# Fitting a nanobody to a PepSY domain

How do you grip a surface made of greasy side chains and exposed backbone? Leucine, methionine and tyrosine offer nonpolar surface to cover, while the peptide groups between them need well-aimed hydrogen bonds when their water is displaced. That is the problem posed by this site on our target, a PepSY domain-containing protein.

Here is the target: MASVSSKEDIERESKRVIGALYGNVTDFKVNETFQIPEKGPRQAWDVQVRFMLNGLKYTVDLEIQEKDGQVTNARLLDTMTPL

And here is the starting nanobody, our binder: EVQLVESGGGLVQPGGSLRLSCAASGRLSDYNVVAWYRQAPGKGRELVAGINSRGRTAYADSVKGRFTISRDNAKNTLYLQMNSLRPEDTAVYYCVAIRFSYLRGVVSGNGLKEYWGQGTLVTVSS

Predicted complex (target, then binder):
Amino acid sequence: MASVSSKEDIERESKRVIGALYGNVTDFKVNETFQIPEKGPRQAWDVQVRFMLNGLKYTVDLEIQEKDGQVTNARLLDTMTPL
Amino acid sequence: EVQLVESGGGLVQPGGSLRLSCAASGRLSDYNVVAWYRQAPGKGRELVAGINSRGRTAYADSVKGRFTISRDNAKNTLYLQMNSLRPEDTAVYYCVAIRFSYLRGVVSGNGLKEYWGQGTLVTVSS
């Protein structure tokens, strides 16, 4: 997989991963993005995404490696959050 | 893996009320969302109402103000109070428990598990 270093890369890769993990979602949005580590050379992205699935709203946190776009962590943060 | 058994369905006249129950074989608090879905004859399944582990609720627009979802964690039971019933509410109602899997490593599998009850029929007809 290609490196993930831009906003466009983050959106593309996070949407792909969410589709692979959870299936067909709607209203997909990258809500927040943070670098990892917080200080120093960037190695990964902490990406908060929101989407609709089967009538319900979800907020998921992804950890995406910059070098190859590999997702190393996916965690549900909340559901039914206002969009 | 949880087993879900719905009850409380039946025949009711328009304007009437029913209360659906869903008994779970395990702790409903272990699931991120528990919800009611319904399926009318010849149609797909649609969300009716959901409640998350923090108690936040969501409702389909068609049932807002008429239906109330609630949960009793001590009894491991999900409820749907249905008031002001209409013929278009006729459907099989399903209880669903939804759990998100925590993932580490390369993403290659399903991150969401759904557990469905067998359903209970609600018929609204004069």

Nothing here is measured in a lab; structures and outcomes alike are computed predictions. Numbering runs sequentially along each chain, without an antibody scheme. Each trial makes a substitution in the running best, which begins as the starting design.

## 1. N52H

On the matter of N52H, predicted binding suffers badly. Asn52, in CDR2, hydrogen-bonds to the backbone of target Thr79 and rests against Met80. Histidine leaves the binder without a reliable placement, perhaps because its ring cannot reproduce the amide's geometry.

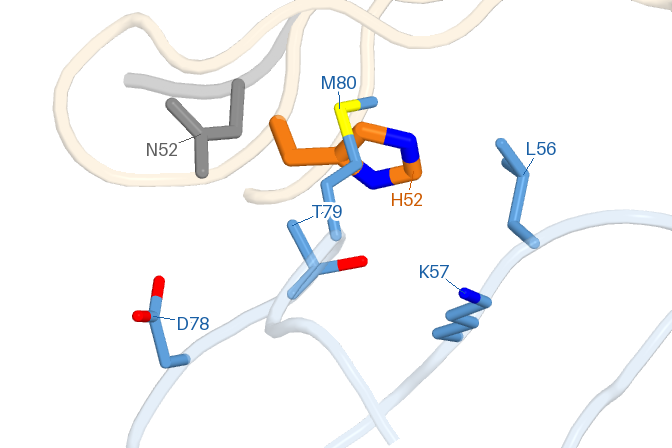
N52H near target Asp78, Thr79 and Met80, with the old side chain gray, the new one orange and target residues blue. Each close-up shows one of several predicted models, with close polar atoms joined by dashes; only those that persist from model to model count as bonds in the text.

## 2. V33K

I'd call V33K a heavy loser for predicted binding. Val33, in CDR1, sits against target Thr79 and Met80. With lysine, no convincing complex emerges. A long, charged chain is probably hard to bury there.

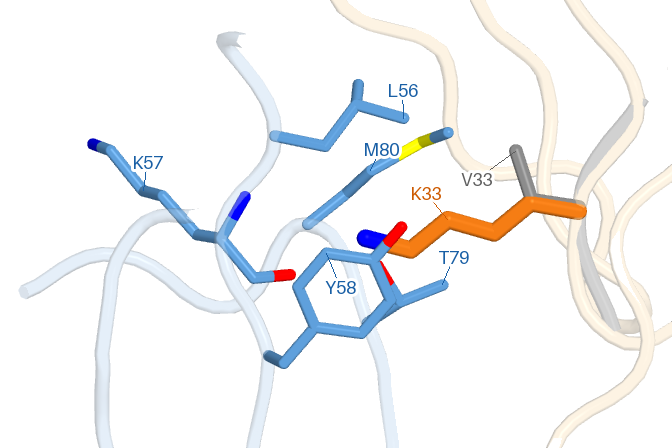
V33K near target Tyr58, Thr79 and Met80.

## 3. L112V

For L112V, the computed call is worse. Leu112, in CDR3, leans on target Tyr22, and with valine the docking becomes uncertain. Valine is still nonpolar, so I suspect its shorter reach or different branching.

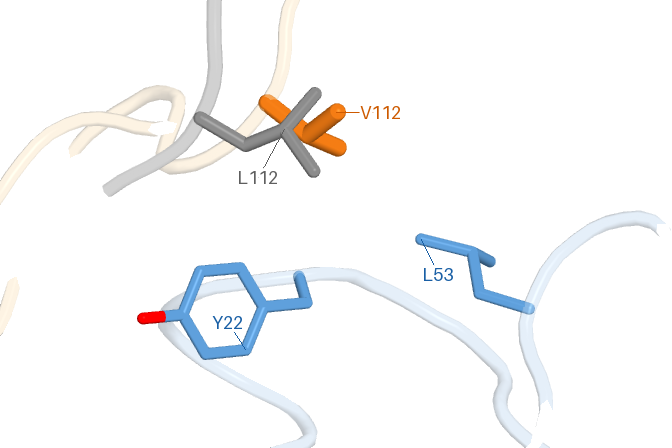
L112V near target Tyr22 and Leu53.

## 4. N52W

Against the running best, N52W is predicted to be far worse. The binder again has no dependable placement. A bulky indole seems ill suited to where asparagine meets the target's Thr79 backbone and Met80.

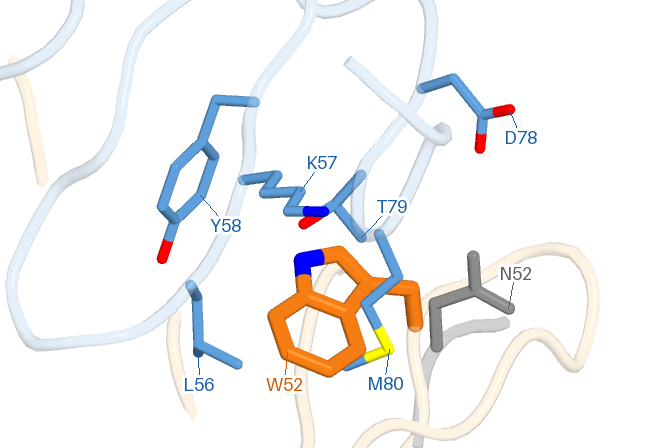
N52W near target Tyr58, Asp78, Thr79 and Met80.

## 5. V107K

With V107K, predicted binding is essentially unaffected. Val107, in CDR3, contacts target Leu21, whereas lysine finds no lasting partner, and binder Leu112 also leaves target Tyr22. The contacts don't explain why these losses are tolerated. Valine stays.

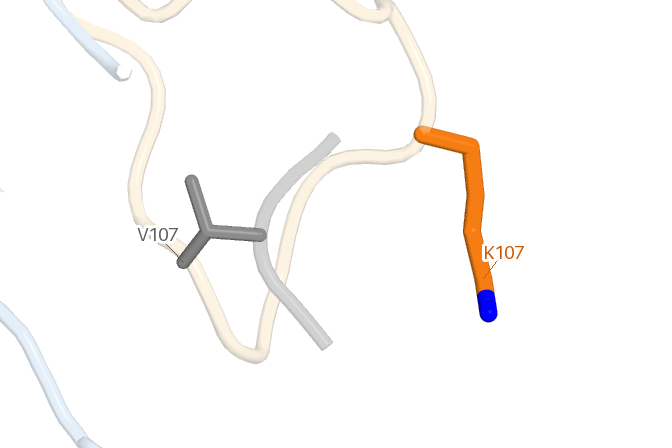
V107K, with no target residue close enough to draw.

## 6. N52T

I'd call N52T a loser for predicted binding. Threonine costs less than either ring, but the complex is still uncertain. Though small and polar, it may not reach the backbone of target Thr79 as asparagine does.

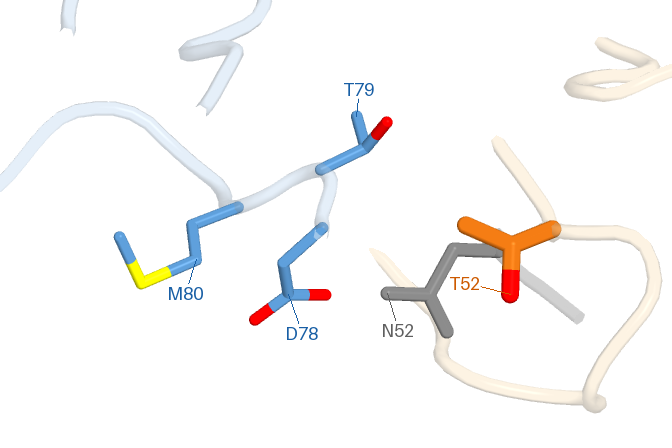
N52T near target Asp78, Thr79 and Met80.

## 7. A58Y

For A58Y, the prediction is much worse. Ala58, in CDR2, puts its methyl group against target Met80. Tyrosine yields no trustworthy arrangement, which suggests there is little spare room.

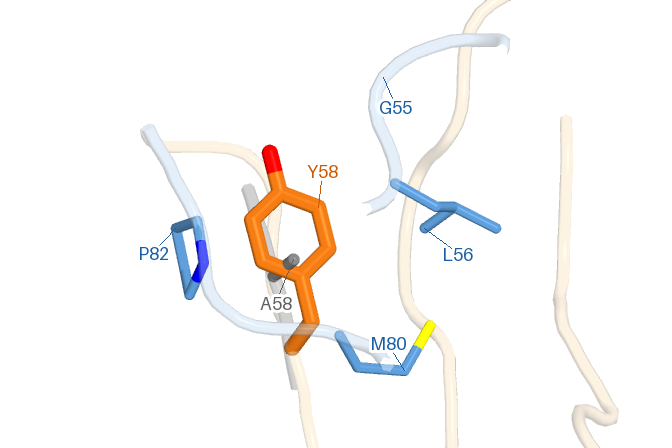
A58Y near target Leu56, Met80 and Pro82.

## 8. V106W

Compared with the running best, V106W is modelled as worse. Val106, in CDR3, lies against target Gln70. With tryptophan the binder's position is doubtful, possibly because the ring crowds this part of the loop.

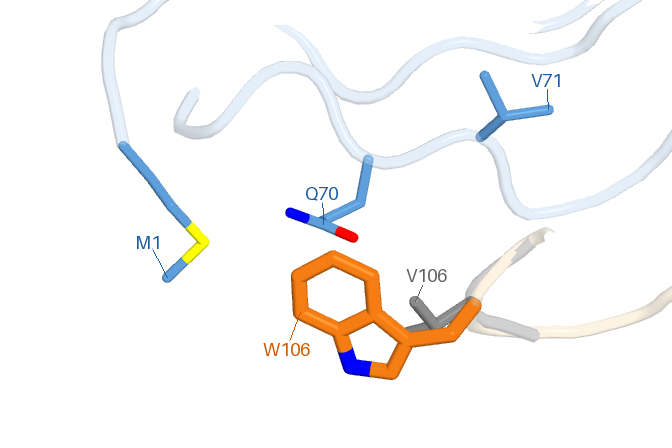
V106W near target Met1, Gln70 and Val71.

## 9. G50D

As for G50D, predicted binding suffers greatly. Gly50, in CDR2, only grazes target Met80, yet aspartate leaves no credible complex. It probably forces both bulk and charge against a nonpolar patch.

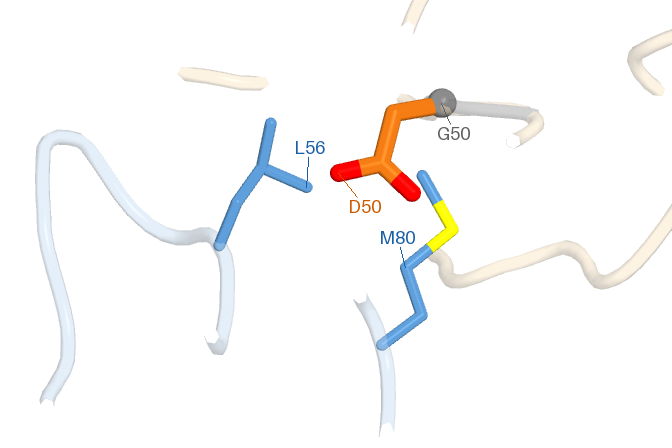
G50D near target Leu56 and Met80.

## 10. G105L

I'd count G105L as a predicted loss. Gly105, in CDR3, brushes target Val71 and Thr72, and leucine makes the docking unreliable. The loop may need glycine's small size or backbone freedom.

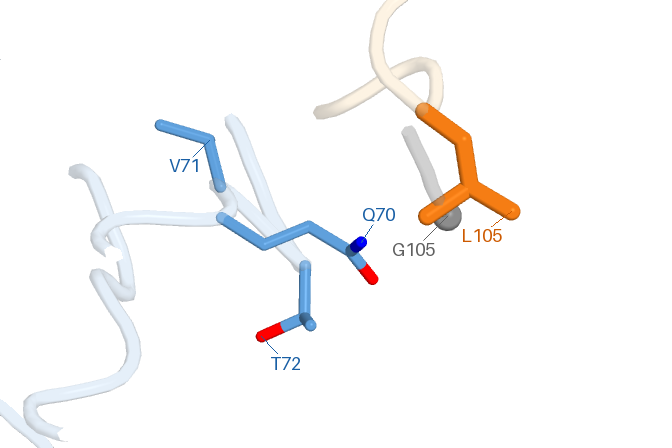
G105L near target Gln70, Val71 and Thr72.

## 11. L103E

For L103E, the computed call is no real difference. Leu103, in CDR3, nestles against target Leu21 and Ala74 and shares a backbone hydrogen bond with Ala74. Glutamate holds none of these contacts. However, binder Tyr102 gains a hydrogen bond to the target's Val71 backbone and settles against Thr72 and Ala74, which may compensate. The starting design remains the running best.

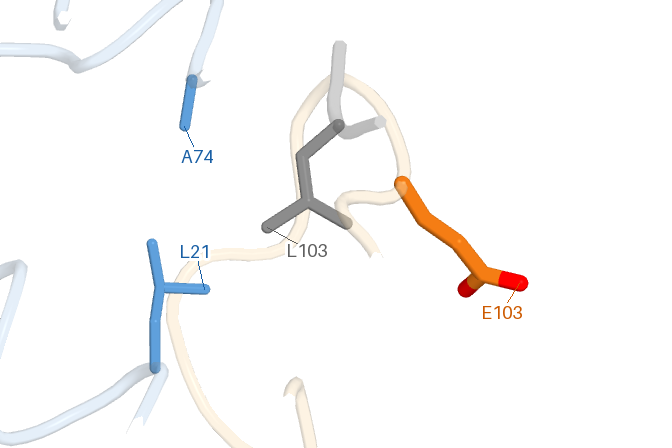
L103E near target Leu21 and Ala74.

## 12. Y102D

Against the running best, Y102D is predicted to be better, and we carry it forward. Tyr102, in CDR3, lies against target Arg75, while aspartate only skims Ala74, Arg75 and Leu76. Attraction to the positive arginine could explain the gain, although no salt bridge appears.

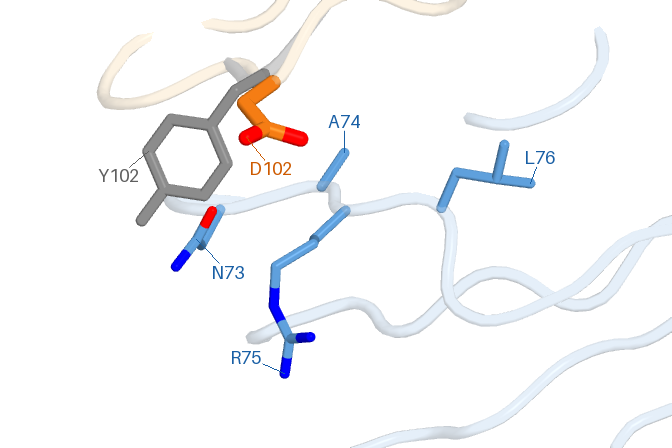
Y102D near target Ala74, Arg75 and Leu76.

## 13. L103S

With L103S, predicted binding suffers severely. In the running best, Leu103 touches target Leu21 and bonds to the Ala74 backbone; with serine, no secure placement is found. Why was glutamate tolerated? That design still had Tyr102, so one possibility is that its compensating contacts are now unavailable.

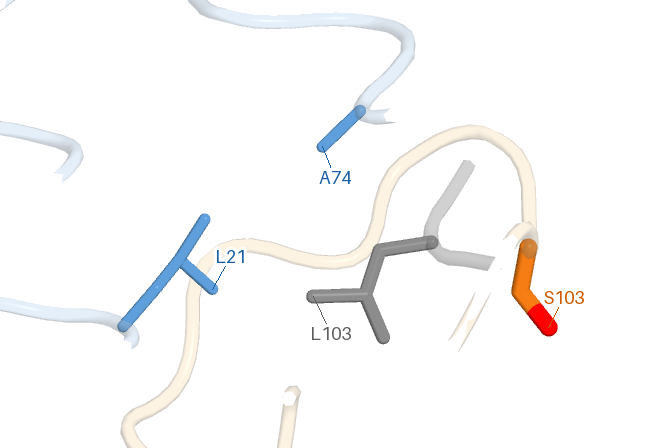
L103S near target Leu21 and Ala74.

## 14. I51W

I'd call I51W a loser for modelled binding. Ile51, in CDR2, has only glancing contact with target Met80, and tryptophan makes no consistent contact. So small a change explains little; the ring may instead disturb the binder's own packing.

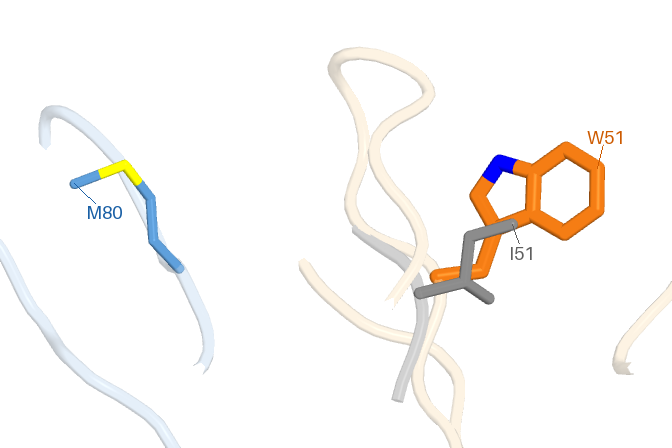
I51W near target Met80.

## 15. G109W

For G109W, the prediction is far worse. Gly109, in CDR3, sits lightly against target Ala20 and Leu21. Tryptophan gains no stable contact, and binder Gly111 loses its backbone hydrogen bond with target Leu21. Further away, binder Leu47 and Arg56 lose their packing against target Gly55 and Met80, respectively. I infer that the whole binder shifts.

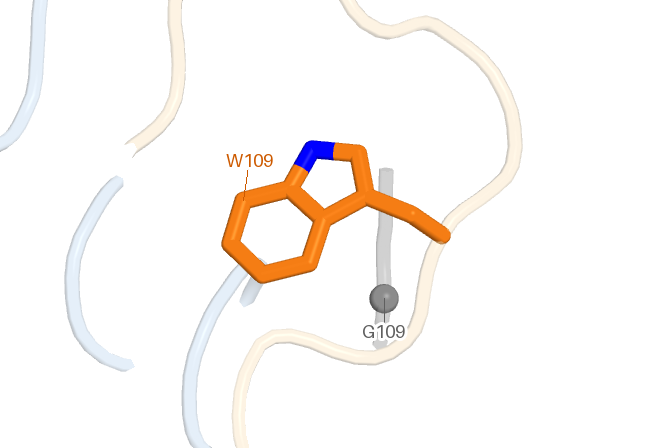
G109W, with no target residue close enough to draw.

## 16. N32D

Set beside the running best, N32D is predicted to be better, so it joins Y102D. Both side chains at this CDR1 position rest on target Leu76. Elsewhere, binder Leu103 regains its packing against target Ala74, while binder Glu114 loses a hydrogen bond to target Asn54. The new charge may adjust how the loops sit, but the contacts don't settle the cause.

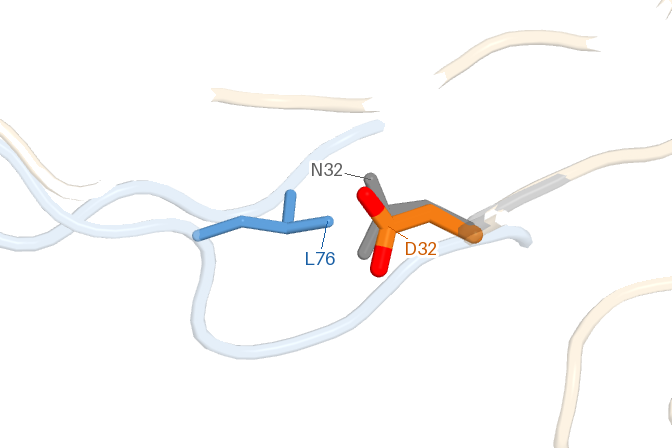
N32D near target Leu76.

## 17. R54I

On the matter of R54I, predicted binding is about unchanged. Binder Arg54, in CDR2, forms a salt bridge with target Asp78. Isoleucine has no steady partner, and binder Leu103 loses its packing against target Ala74. The bridge seems to contribute little, as is common when water competes for the charges. Arginine stays.

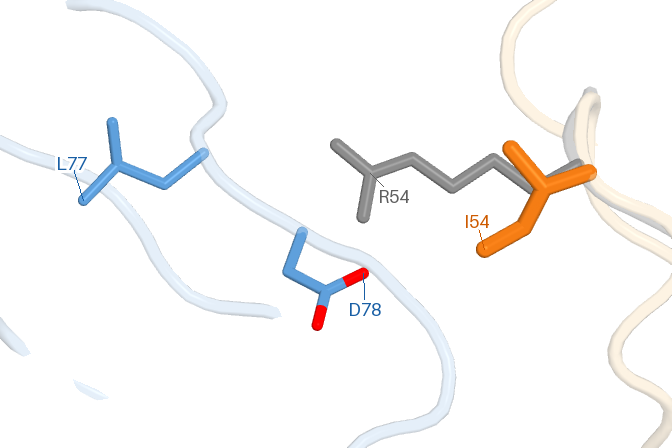
R54I near target Leu77 and Asp78.

## 18. R56I

I'd call R56I neutral for predicted binding, and it is not kept. Arg56, in CDR2, forms a salt bridge with target Asp78, hydrogen-bonds to the Met80 backbone and lies along Met80 and Pro82. Isoleucine merely brushes Met80. Perhaps binder Arg54 is partner enough for that aspartate. A residue can look busy and still be replaceable.

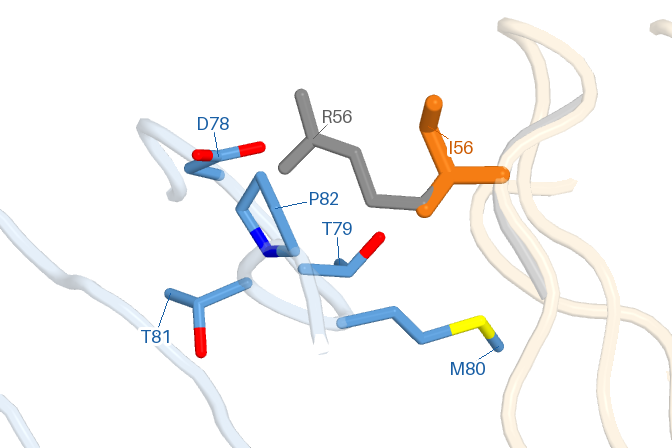
R56I near target Asp78, Met80 and Pro82.

## 19. S101I

For S101I, the computed call is better, and we keep it. Serine and isoleucine at this CDR3 position both just graze target Ala74, and binder Arg54 loses its salt bridge to target Asp78. Those contacts don't explain the gain. The branched side chain might steady the loop, but that is conjecture.

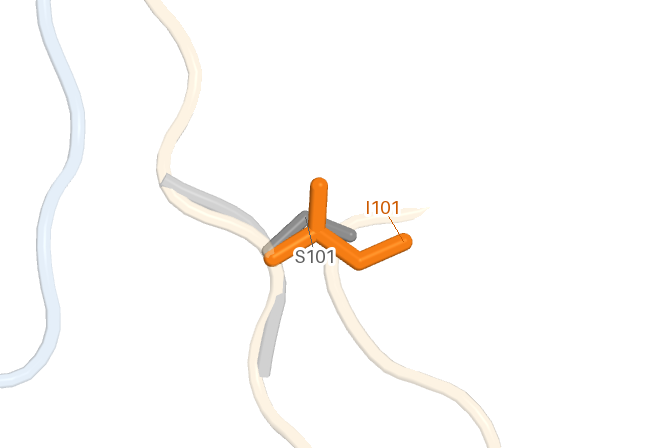
S101I, with no target residue close enough to draw.

## What this target wants

The overall best carries N32D, S101I and Y102D. It is predicted to bind far better than the start, with a confidently modelled interface.

Here is its sequence: EVQLVESGGGLVQPGGSLRLSCAASGRLSDYDVVAWYRQAPGKGRELVAGINSRGRTAYADSVKGRFTISRDNAKNTLYLQMNSLRPEDTAVYYCVAIRFIDLRGVVSGNGLKEYWGQGTLVTVSS

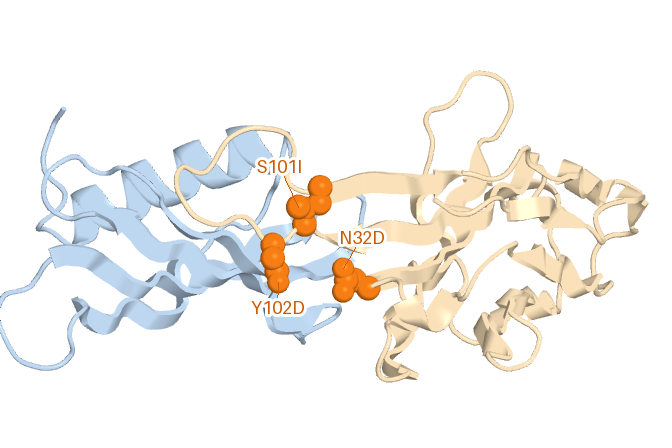
The final complex, with the target pale blue, the binder pale orange and the N32D, S101I and Y102D side chains as orange spheres.

The predictions favor a close, compact fit around target Thr79 and Met80, supplied by binder Val33, Gly50 and Ala58, with the Asn52 amide bonding to Thr79. They favor nonpolar cover for target Leu21 and Tyr22 from binder Leu103 and Leu112, although glutamate is tolerated at 103 alongside Tyr102. Binder Tyr37, Leu47 and Phe100 also line the interface, but are untested.

In the final model, CDR3 answers the exposed backbone with its own: binder Leu103, Gly105, Val107 and Gly111 hydrogen-bond to target Ala74, Thr72, Val71 and Leu21, respectively. Near target Ala74 through Leu76, the predictions prefer aspartate at binder positions 32 and 102 and isoleucine at 101. Salt bridges to target Asp78 appear dispensable.

What should you avoid in the binder? The predictions argue against charge at 33 or 50, replacing Asn52, shortening Leu103 or Leu112, and adding bulk at 51, 58, 105, 106 or 109. Be especially careful with the glycines, because a position that hardly touches the target may still need to stay small.